# Recognizing a Mixed Surface on Propanediol Dehydratase

A protein surface that mixes oily side chains, positive charges and exposed backbone poses a problem of matching. A partner must displace water from the nonpolar parts without stranding the polar groups beside them. The site considered here, on propanediol dehydratase, is such a surface, made largely of strands and loops. Its partner is a 63-residue minibinder.

Target sequence: MRDLTAKETLSIVVCHEDGESARQLAEYASRGIEEEHMPVLLLPVATGNSIELARLACETSLLAVGVGIDQQGSISLTHFQMPADKPVLHAPSGSDTRKARLMGGNAARLYKRIPFIFE

Starting binder: MTLYFFEREDGNNYYIKLYDEKKNEVIFVQSEDNEEVYSDSVRATLEEIEEFAKEEGFELLSR

Backbone model:
């Protein structure tokens, strides 16, 4: 894992498991975040389920918001103030790129404290 | 400061509420069949949120 600067972590963080499936979903989640005009940092992680990865992401983020994506296609969104095992939003396995993009948008909306979107 | 609430009900209805004390607003989420389907905001004071949490069994997590 490369060293992270404070400027890089002044972002919503997306942590994804190694592998093409999780990486693709993470790219779409990142697009969703950028569409809401928020900075994003994309970090590959060797292993972990989406809840664990979202936790790592929000703890890395100076904006306190994290998204976790695993190879099963599960996606979790959380905030630093949440318990480690209770994400704010959770998409079960088999997520597609549309759901990933929506989850990214909702990560930005969580930071802005505005309602989420699901369509 | 933001407060987080959890609720889990039988049948997988699921509500998450975020409180923004500067705005006196709560963001809620509704689930159907284990899928989040709707979110909106409503005006609420901290006292109203605390009463609601007690009535519904929500956990008040932080300030």
């Amino acid at each position: 894992m490369r060293d992270l600067t404070a400027k890089e972590t002044l972002s919503i963080v997306v942590c994804h498991e190694d592998g093409e499936s999780a990486r693709q979903l993470a790219e779409y989640a990142s697009r969703g975040i950028e569409e809401e005009h928020m900075p994003v940092l994309l970090l590959p992680v060797a292993t972990g389920n989406s809840i664990e990865l979202a936790r790592l992401a929000c703890e890395t983020s100076l904006l306190a918001v994290g998204v976790g994506i695993d190879q099963q296609g599960s996606i979790s969104l959380t905030h630093f103030q949440m318990p480690a095992d209770k994400p704010v939003l959770h998409a079960p396995s088999g997520s597609d790129t549309r759901k990933a993009r929506l989850m990214g948008g909702n990560a930005a909306r969580l930071y802005k404290r505005i309602p989420f979107i699901f369509e | 400061m933001t407060l987080y609430f959890f609720e889990r009900e039988d049948g997988n209805n699921y509500y998450i509420k975020l409180y923004d004390e500067k705005k006196n607003e709560v963001i809620f989420v509704q689930s159907e069949d284990n899928e989040e389907v709707y979110s909106d905001s409503v005006r609420a004071t901290l006292e109203e949120i605390e009463e609601f949490a007690k009535e519904e069994g929500f956990e008040l997590l932080s300030r």

All structures and changes in binding described here come from computation, not experiment. Each variant is made from the running best and compared with it, and its mutations are carried forward only where stated. Mutations are always in the binder, and residues numbered above 63 belong to the target.

## The second strand and its adjoining loop

The first variant is L18I+K23R. On the binder's second strand, L18 rests against target L110, while K23 in the following loop has no lasting partner. The pair is predicted to strengthen binding and becomes the running best. I18 now meets target F116, and R23 lies against R113 while hydrogen-bonding to the backbone of K112 and R113. Either change could be responsible.

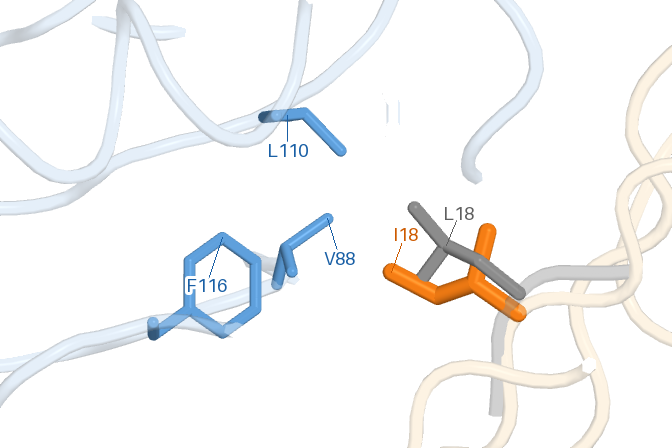
L18I, with the old side chain gray, the new one orange, and target V88, L110 and F116 blue. These views use one predicted model apiece and draw its polar contacts as dashes; a bond that most other predictions lack is treated as absent in the text.

R23K reverses the loop mutation, removing the arginine that reaches both backbone sites. It is predicted to be advantageous and is kept. Lysine retains only the bond to the R113 backbone, so the contacts do not explain the gain. The running best now differs from the start by L18I alone, which marks that mutation as favorable by itself.

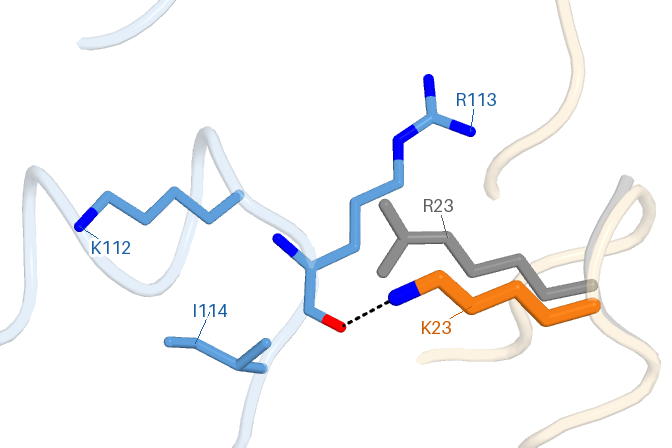
R23K beside target K112, R113 and I114.

## The nonpolar contacts and their rim

L61E puts a charge in place of a leucine that touches target M82, P83 and K86. Binding is predicted to weaken greatly, and the binder can no longer be placed reliably. Despite the nearby lysine, a carboxylate probably pays too much to shed its water against methionine and proline.

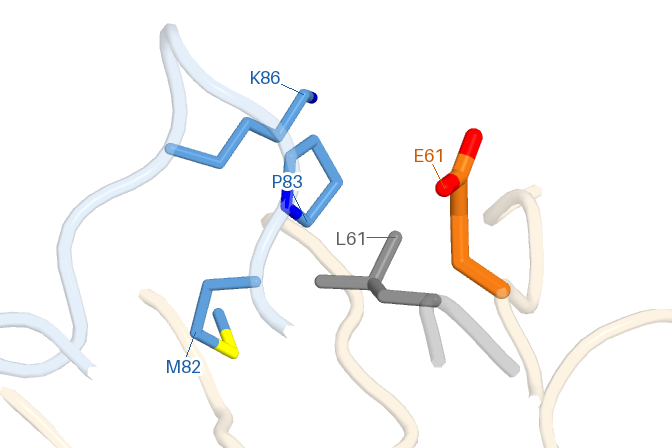
L61E beside target M82, P83 and K86.

L3M+F5K+V29L+S39N alters three strands. L3 touches target H79 and R113 and makes a backbone hydrogen bond to Q81; F5 meets H79, Q81, M82 and V88. V29 contacts F116 and F118, and S39 lies against P115 and F116, bonding to the latter's backbone. The combination is predicted to be severely damaging and yields no dependable complex. Burying a lysine at position 5 is a plausible cause, though not an isolated one.

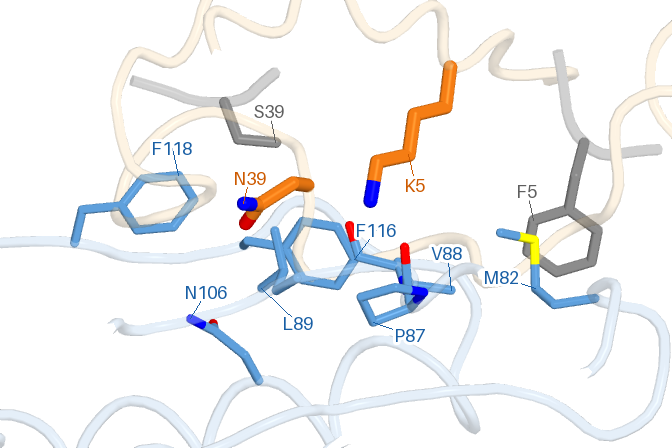
F5K and S39N laid onto the earlier pose, with target residues including M82, V88 and F116.

In E9T+K23R+V29A+L61I, the original E9 forms a salt bridge with target K86, and K23 bonds to the R113 backbone. V29 touches F116 and F118, and L61 touches M82, P83 and K86. Much weaker binding is predicted, with no settled arrangement. Losing a charge pair and shrinking a nonpolar side chain may both contribute.

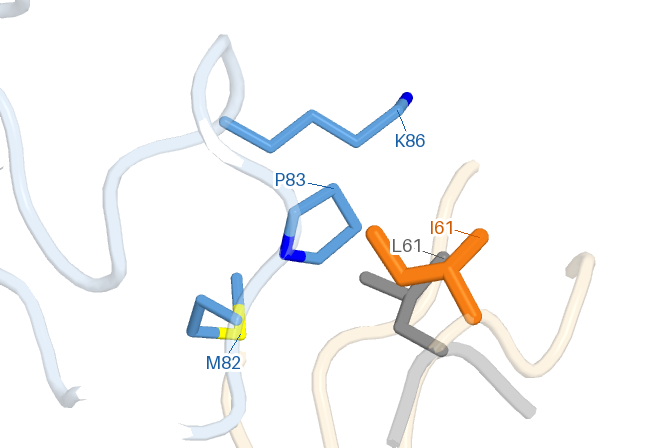
L61I laid onto the earlier pose, near target M82, P83 and K86.

M1Y+E7V+I18L+K23V changes the residues that respectively touch target Q81, pair with the charge of K86, lean on F116 and bond to the R113 backbone. This set is predicted to weaken binding sharply, leaving the binder's position uncertain. Valine side chains can supply neither polar interaction, and I18L undoes an earlier gain, but the effects cannot be separated.

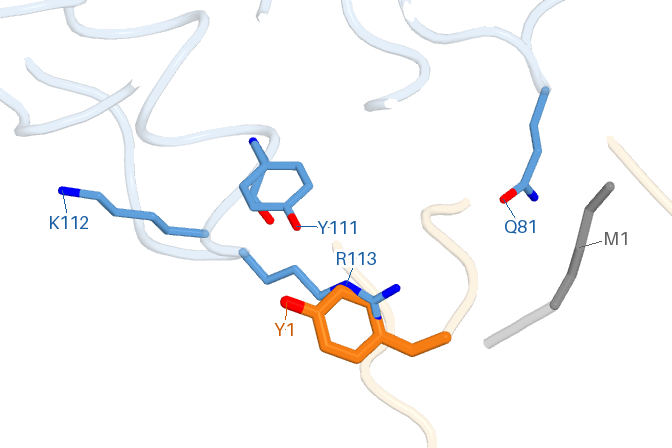
M1Y laid onto the earlier pose, near target Q81, Y111, K112 and R113.

## The fourth strand and the flanking loops

Next comes T2N+K23R+E36L+L61I. Beforehand, T2 and K23 hydrogen-bond to target R113, E36 on the fourth strand touches F118, and L61 meets M82, P83 and K86. The variant is predicted to strengthen binding, and all four mutations are carried forward.

L36 now spans target L89, F116 and F118. N2 only grazes Q81, R23 bonds to the K112 and R113 backbone, and I61 keeps M82 and P83. Elsewhere, binder N34 reaches P92, E35 forms a salt bridge with K99 and Y38 meets F118, while I16, I18 and V29 lose contact with M82, F116 and F118 respectively. Matching leucine to a nonpolar patch is an attractive explanation, but the credit belongs to the set.

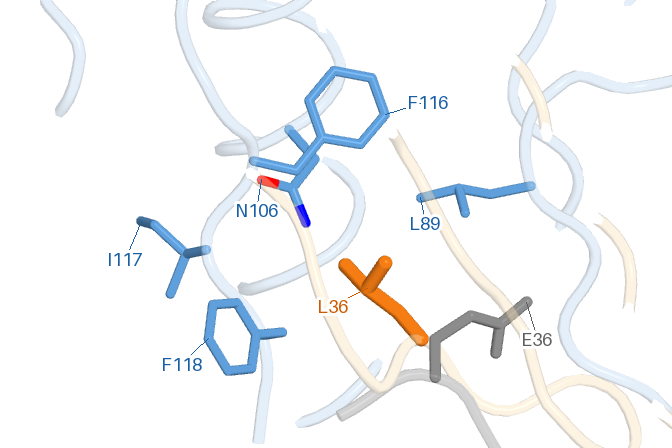
E36L with target L89, N106, F116, I117 and F118.

R23F exchanges the arginine bonded to the target's K112 and R113 backbone for an aromatic ring. The exchange is predicted to be highly damaging. F23 finds no stable partner, and binder Y38 loses F118. The likely reason is that a phenyl ring cannot donate the hydrogen bonds that lysine and arginine both provide.

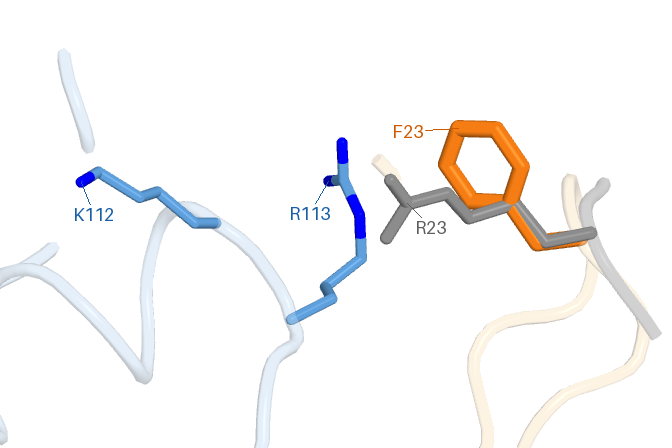
R23F beside target K112 and R113.

I61W enlarges the side chain resting on target M82 and P83. It is predicted to weaken binding substantially. Tryptophan keeps only P83, and although binder R63 gains F80 and Q81, S62 loses Q81 and Y38 loses F118. Taken with L61E, this suggests that the position needs moderate size as well as nonpolar character.

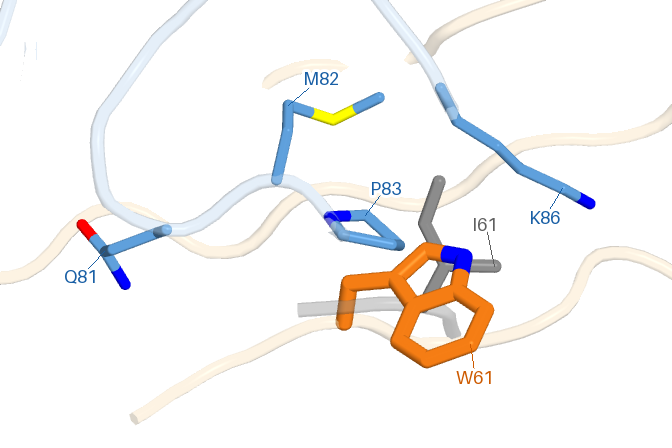
I61W with target Q81, M82, P83 and K86.

L36R introduces a charge where leucine covers target L89, F116 and F118. The predicted damage is severe. R36 makes no lasting contact, and binder N34, E35 and Y38 lose their partners, despite new contacts from V37 and R63. Since glutamate also covers less of this patch than leucine does, charge of either sign seems a poor match.

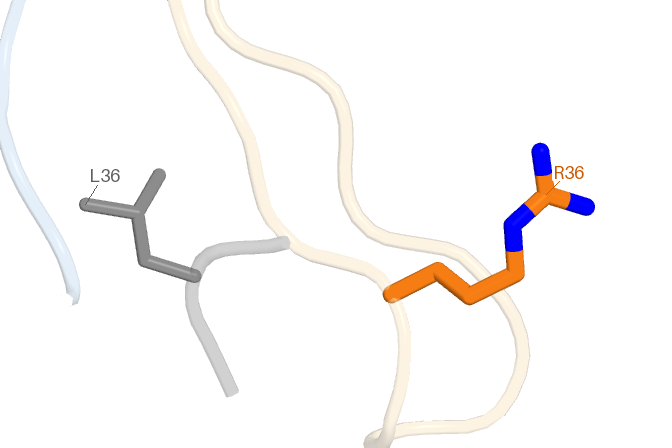
L36R with the old binder laid onto the new pose, and no target residue close enough to draw.

## Around the target's C-terminal loop

I27V trims one carbon from a third-strand residue lying against target R113 and I114. Binding is predicted to strengthen, and this variant becomes the running best. Valine keeps both partners, while binder F5 gains L110 and I18 regains F116. The smaller side chain may let the sheet settle closer.

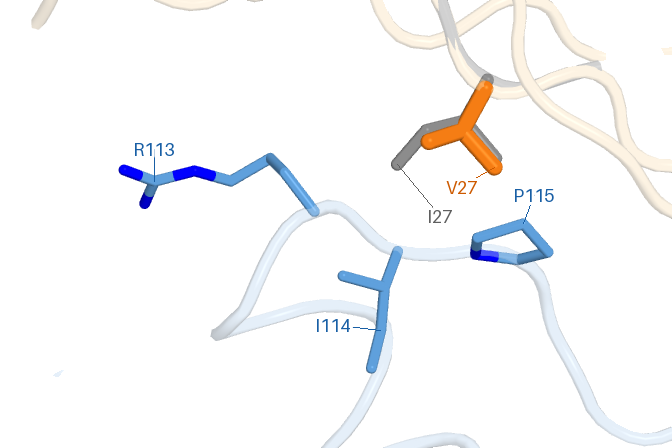
I27V beside target R113, I114 and P115.

E7R+R23L+E25L+S62Q replaces four polar residues. E7 forms a salt bridge with target K86, R23 bonds to the K112 and R113 backbone, E25 brushes R113, and S62 touches Q81. Together the mutations are predicted to be very damaging, and no reliable docking emerges. Possible causes include charge reversal beside K86 and the loss of the loop's hydrogen bonds.

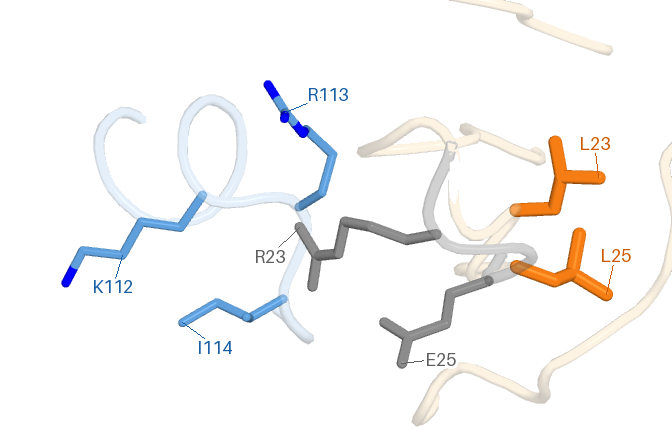
R23L and E25L laid onto the earlier pose, near target K112, R113 and I114.

## Along the target's strand from V88 to A91

I16L+Y38E alters an isoleucine resting on target V88 and a tyrosine now only skimming F118. The pair is predicted to weaken binding greatly, with no trustworthy placement. Altered branching at position 16 or a new charge near F118 could be responsible.

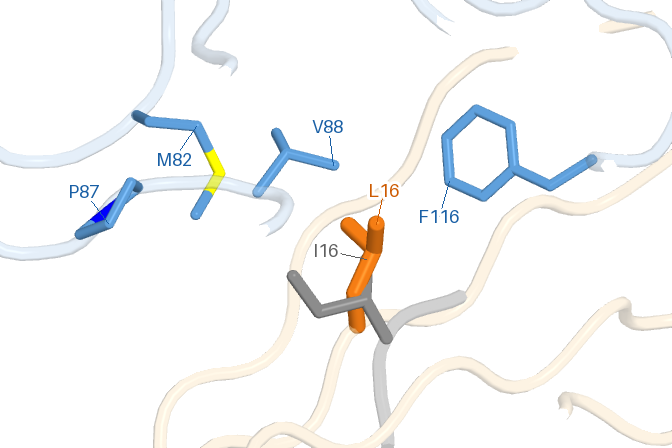
I16L with target M82, P87, V88 and F116.

N34G removes a loop side chain that lies against target P92. This is predicted to be damaging. Glycine makes only glancing contact with H90 and A91, and binder R63 loses its backbone hydrogen bond to Q81. Reduced packing and a more flexible loop are plausible reasons.

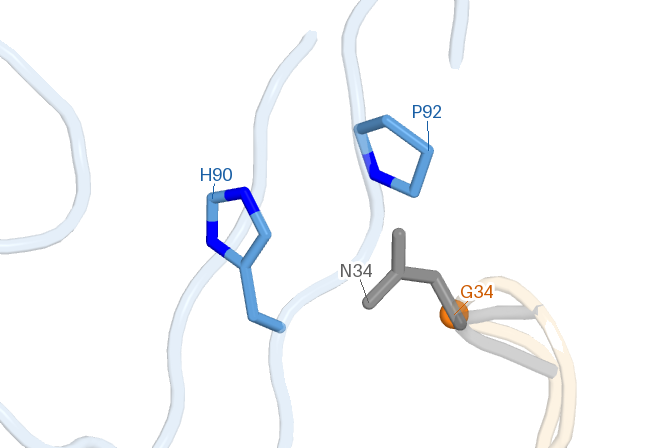
N34G beside target H90 and P92.

F28L+S31I changes two third-strand residues: F28 has no regular target partner, and S31 just reaches L89. Weaker binding is predicted. L28 remains out of contact, while I31 now sits against L89 and binder S39 gains P115. These added contacts do not account for the result, and an effect on the binder's own fold is possible.

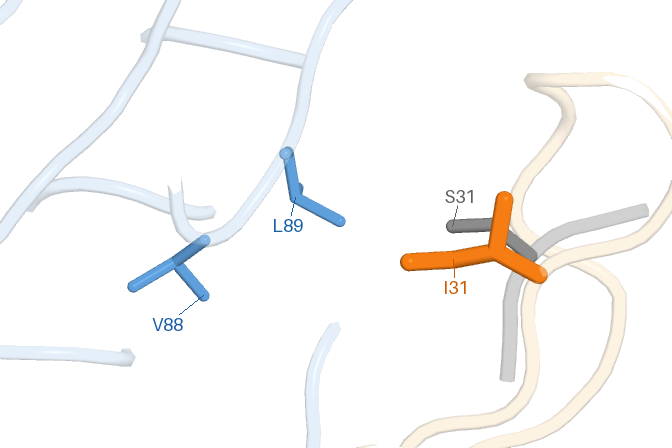
S31I beside target V88 and L89.

## The first strand and the polar periphery

In F5R+E25Q, the original phenylalanine nestles among target H79, Q81, M82 and L110, while the glutamate grazes R113. The variant is predicted to be severely damaging and has no well-defined bound position. As with F5K, burying a charge is the likely problem, although neither mutation is tested alone.

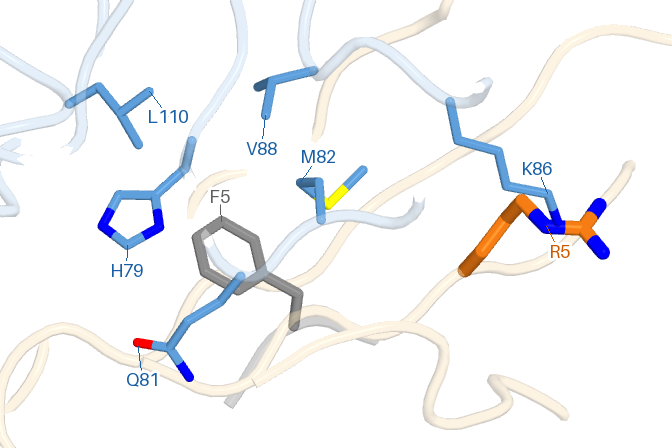
F5R laid onto the earlier pose, with target residues including H79, Q81, M82 and L110.

E7Q+I18L+R23L+R63I involves the salt bridge to target K86, the contact with F116 and the bonds to the K112 and R113 backbone. R63, for its part, bonds backbone to backbone with Q81 and sits near the like charge of target R55. Binding is predicted to weaken markedly, and no convincing complex forms in the model. Any relief of repulsion is probably outweighed by lost polar interactions or poorer packing.

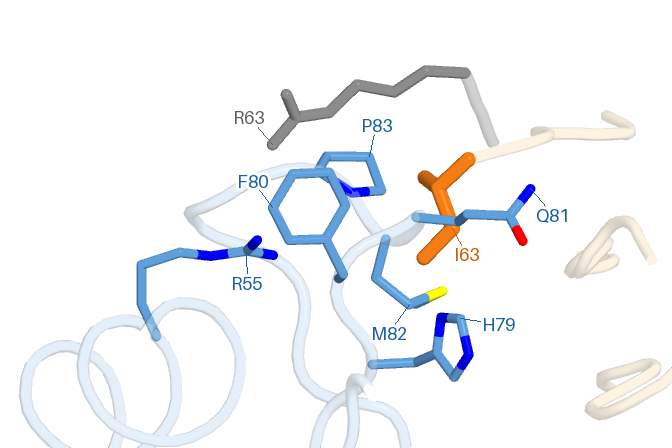
R63I laid onto the earlier pose, with target residues including R55, F80 and Q81.

D40V puts a nonpolar side chain in place of an aspartate that scarcely reaches target P115. It is predicted to weaken binding. Valine's contact is just as marginal; binder S39 gains P115, but F5 loses L110. A small shift of the sheet may trade a more useful contact for a lesser one.

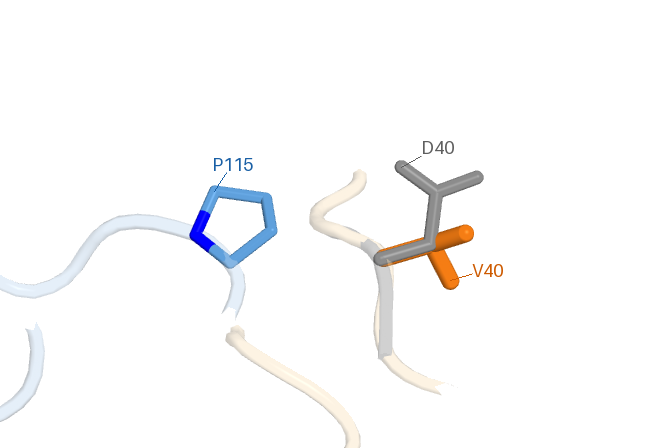
D40V beside target P115.

## The interface as a whole

The best design overall is T2N+L18I+K23R+I27V+E36L+L61I. It is predicted to bind far more strongly than the starting binder, and its interface is modelled with confidence.

Final binder: MNLYFFEREDGNNYYIKIYDEKRNEVVFVQSEDNELVYSDSVRATLEEIEEFAKEEGFELISR

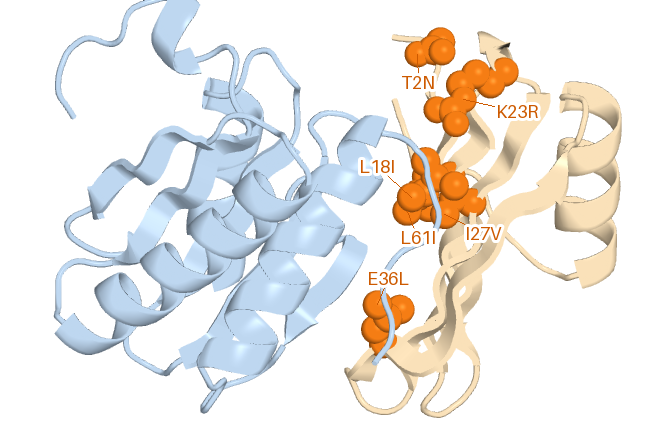
The whole complex, with the target pale blue, the binder pale orange and side chains that differ from the start as orange spheres.

The predictions favor a nonpolar center with closely fitted side chains. Binder I18, V29 and L36 gather around target F116, with L36 also covering L89 and F118. The ring of F5 lies among H79, Q81, M82 and L110, and I16 rests on V88. Shape matters: isoleucine is preferred to leucine at position 18, valine to isoleucine at 27, and a medium aliphatic residue suits position 61 against M82 and P83.

Around this center, the favored designs keep a hydrogen-bond donor, lysine or arginine, at position 23 for the target backbone at R113. In the best design, acidic E7, D20 and E35 pair with target K86, R113 and K99 respectively, while L3 and R63 bond to Q81 and S39 to F116, though none of these is tested singly.

The predictions disfavor charge in place of nonpolar residues at 36, 61 and probably 5, tryptophan at 61, a nonpolar residue at 23 and glycine at 34. Extra hydrophobicity at the fringe, as at position 40, brings no predicted benefit.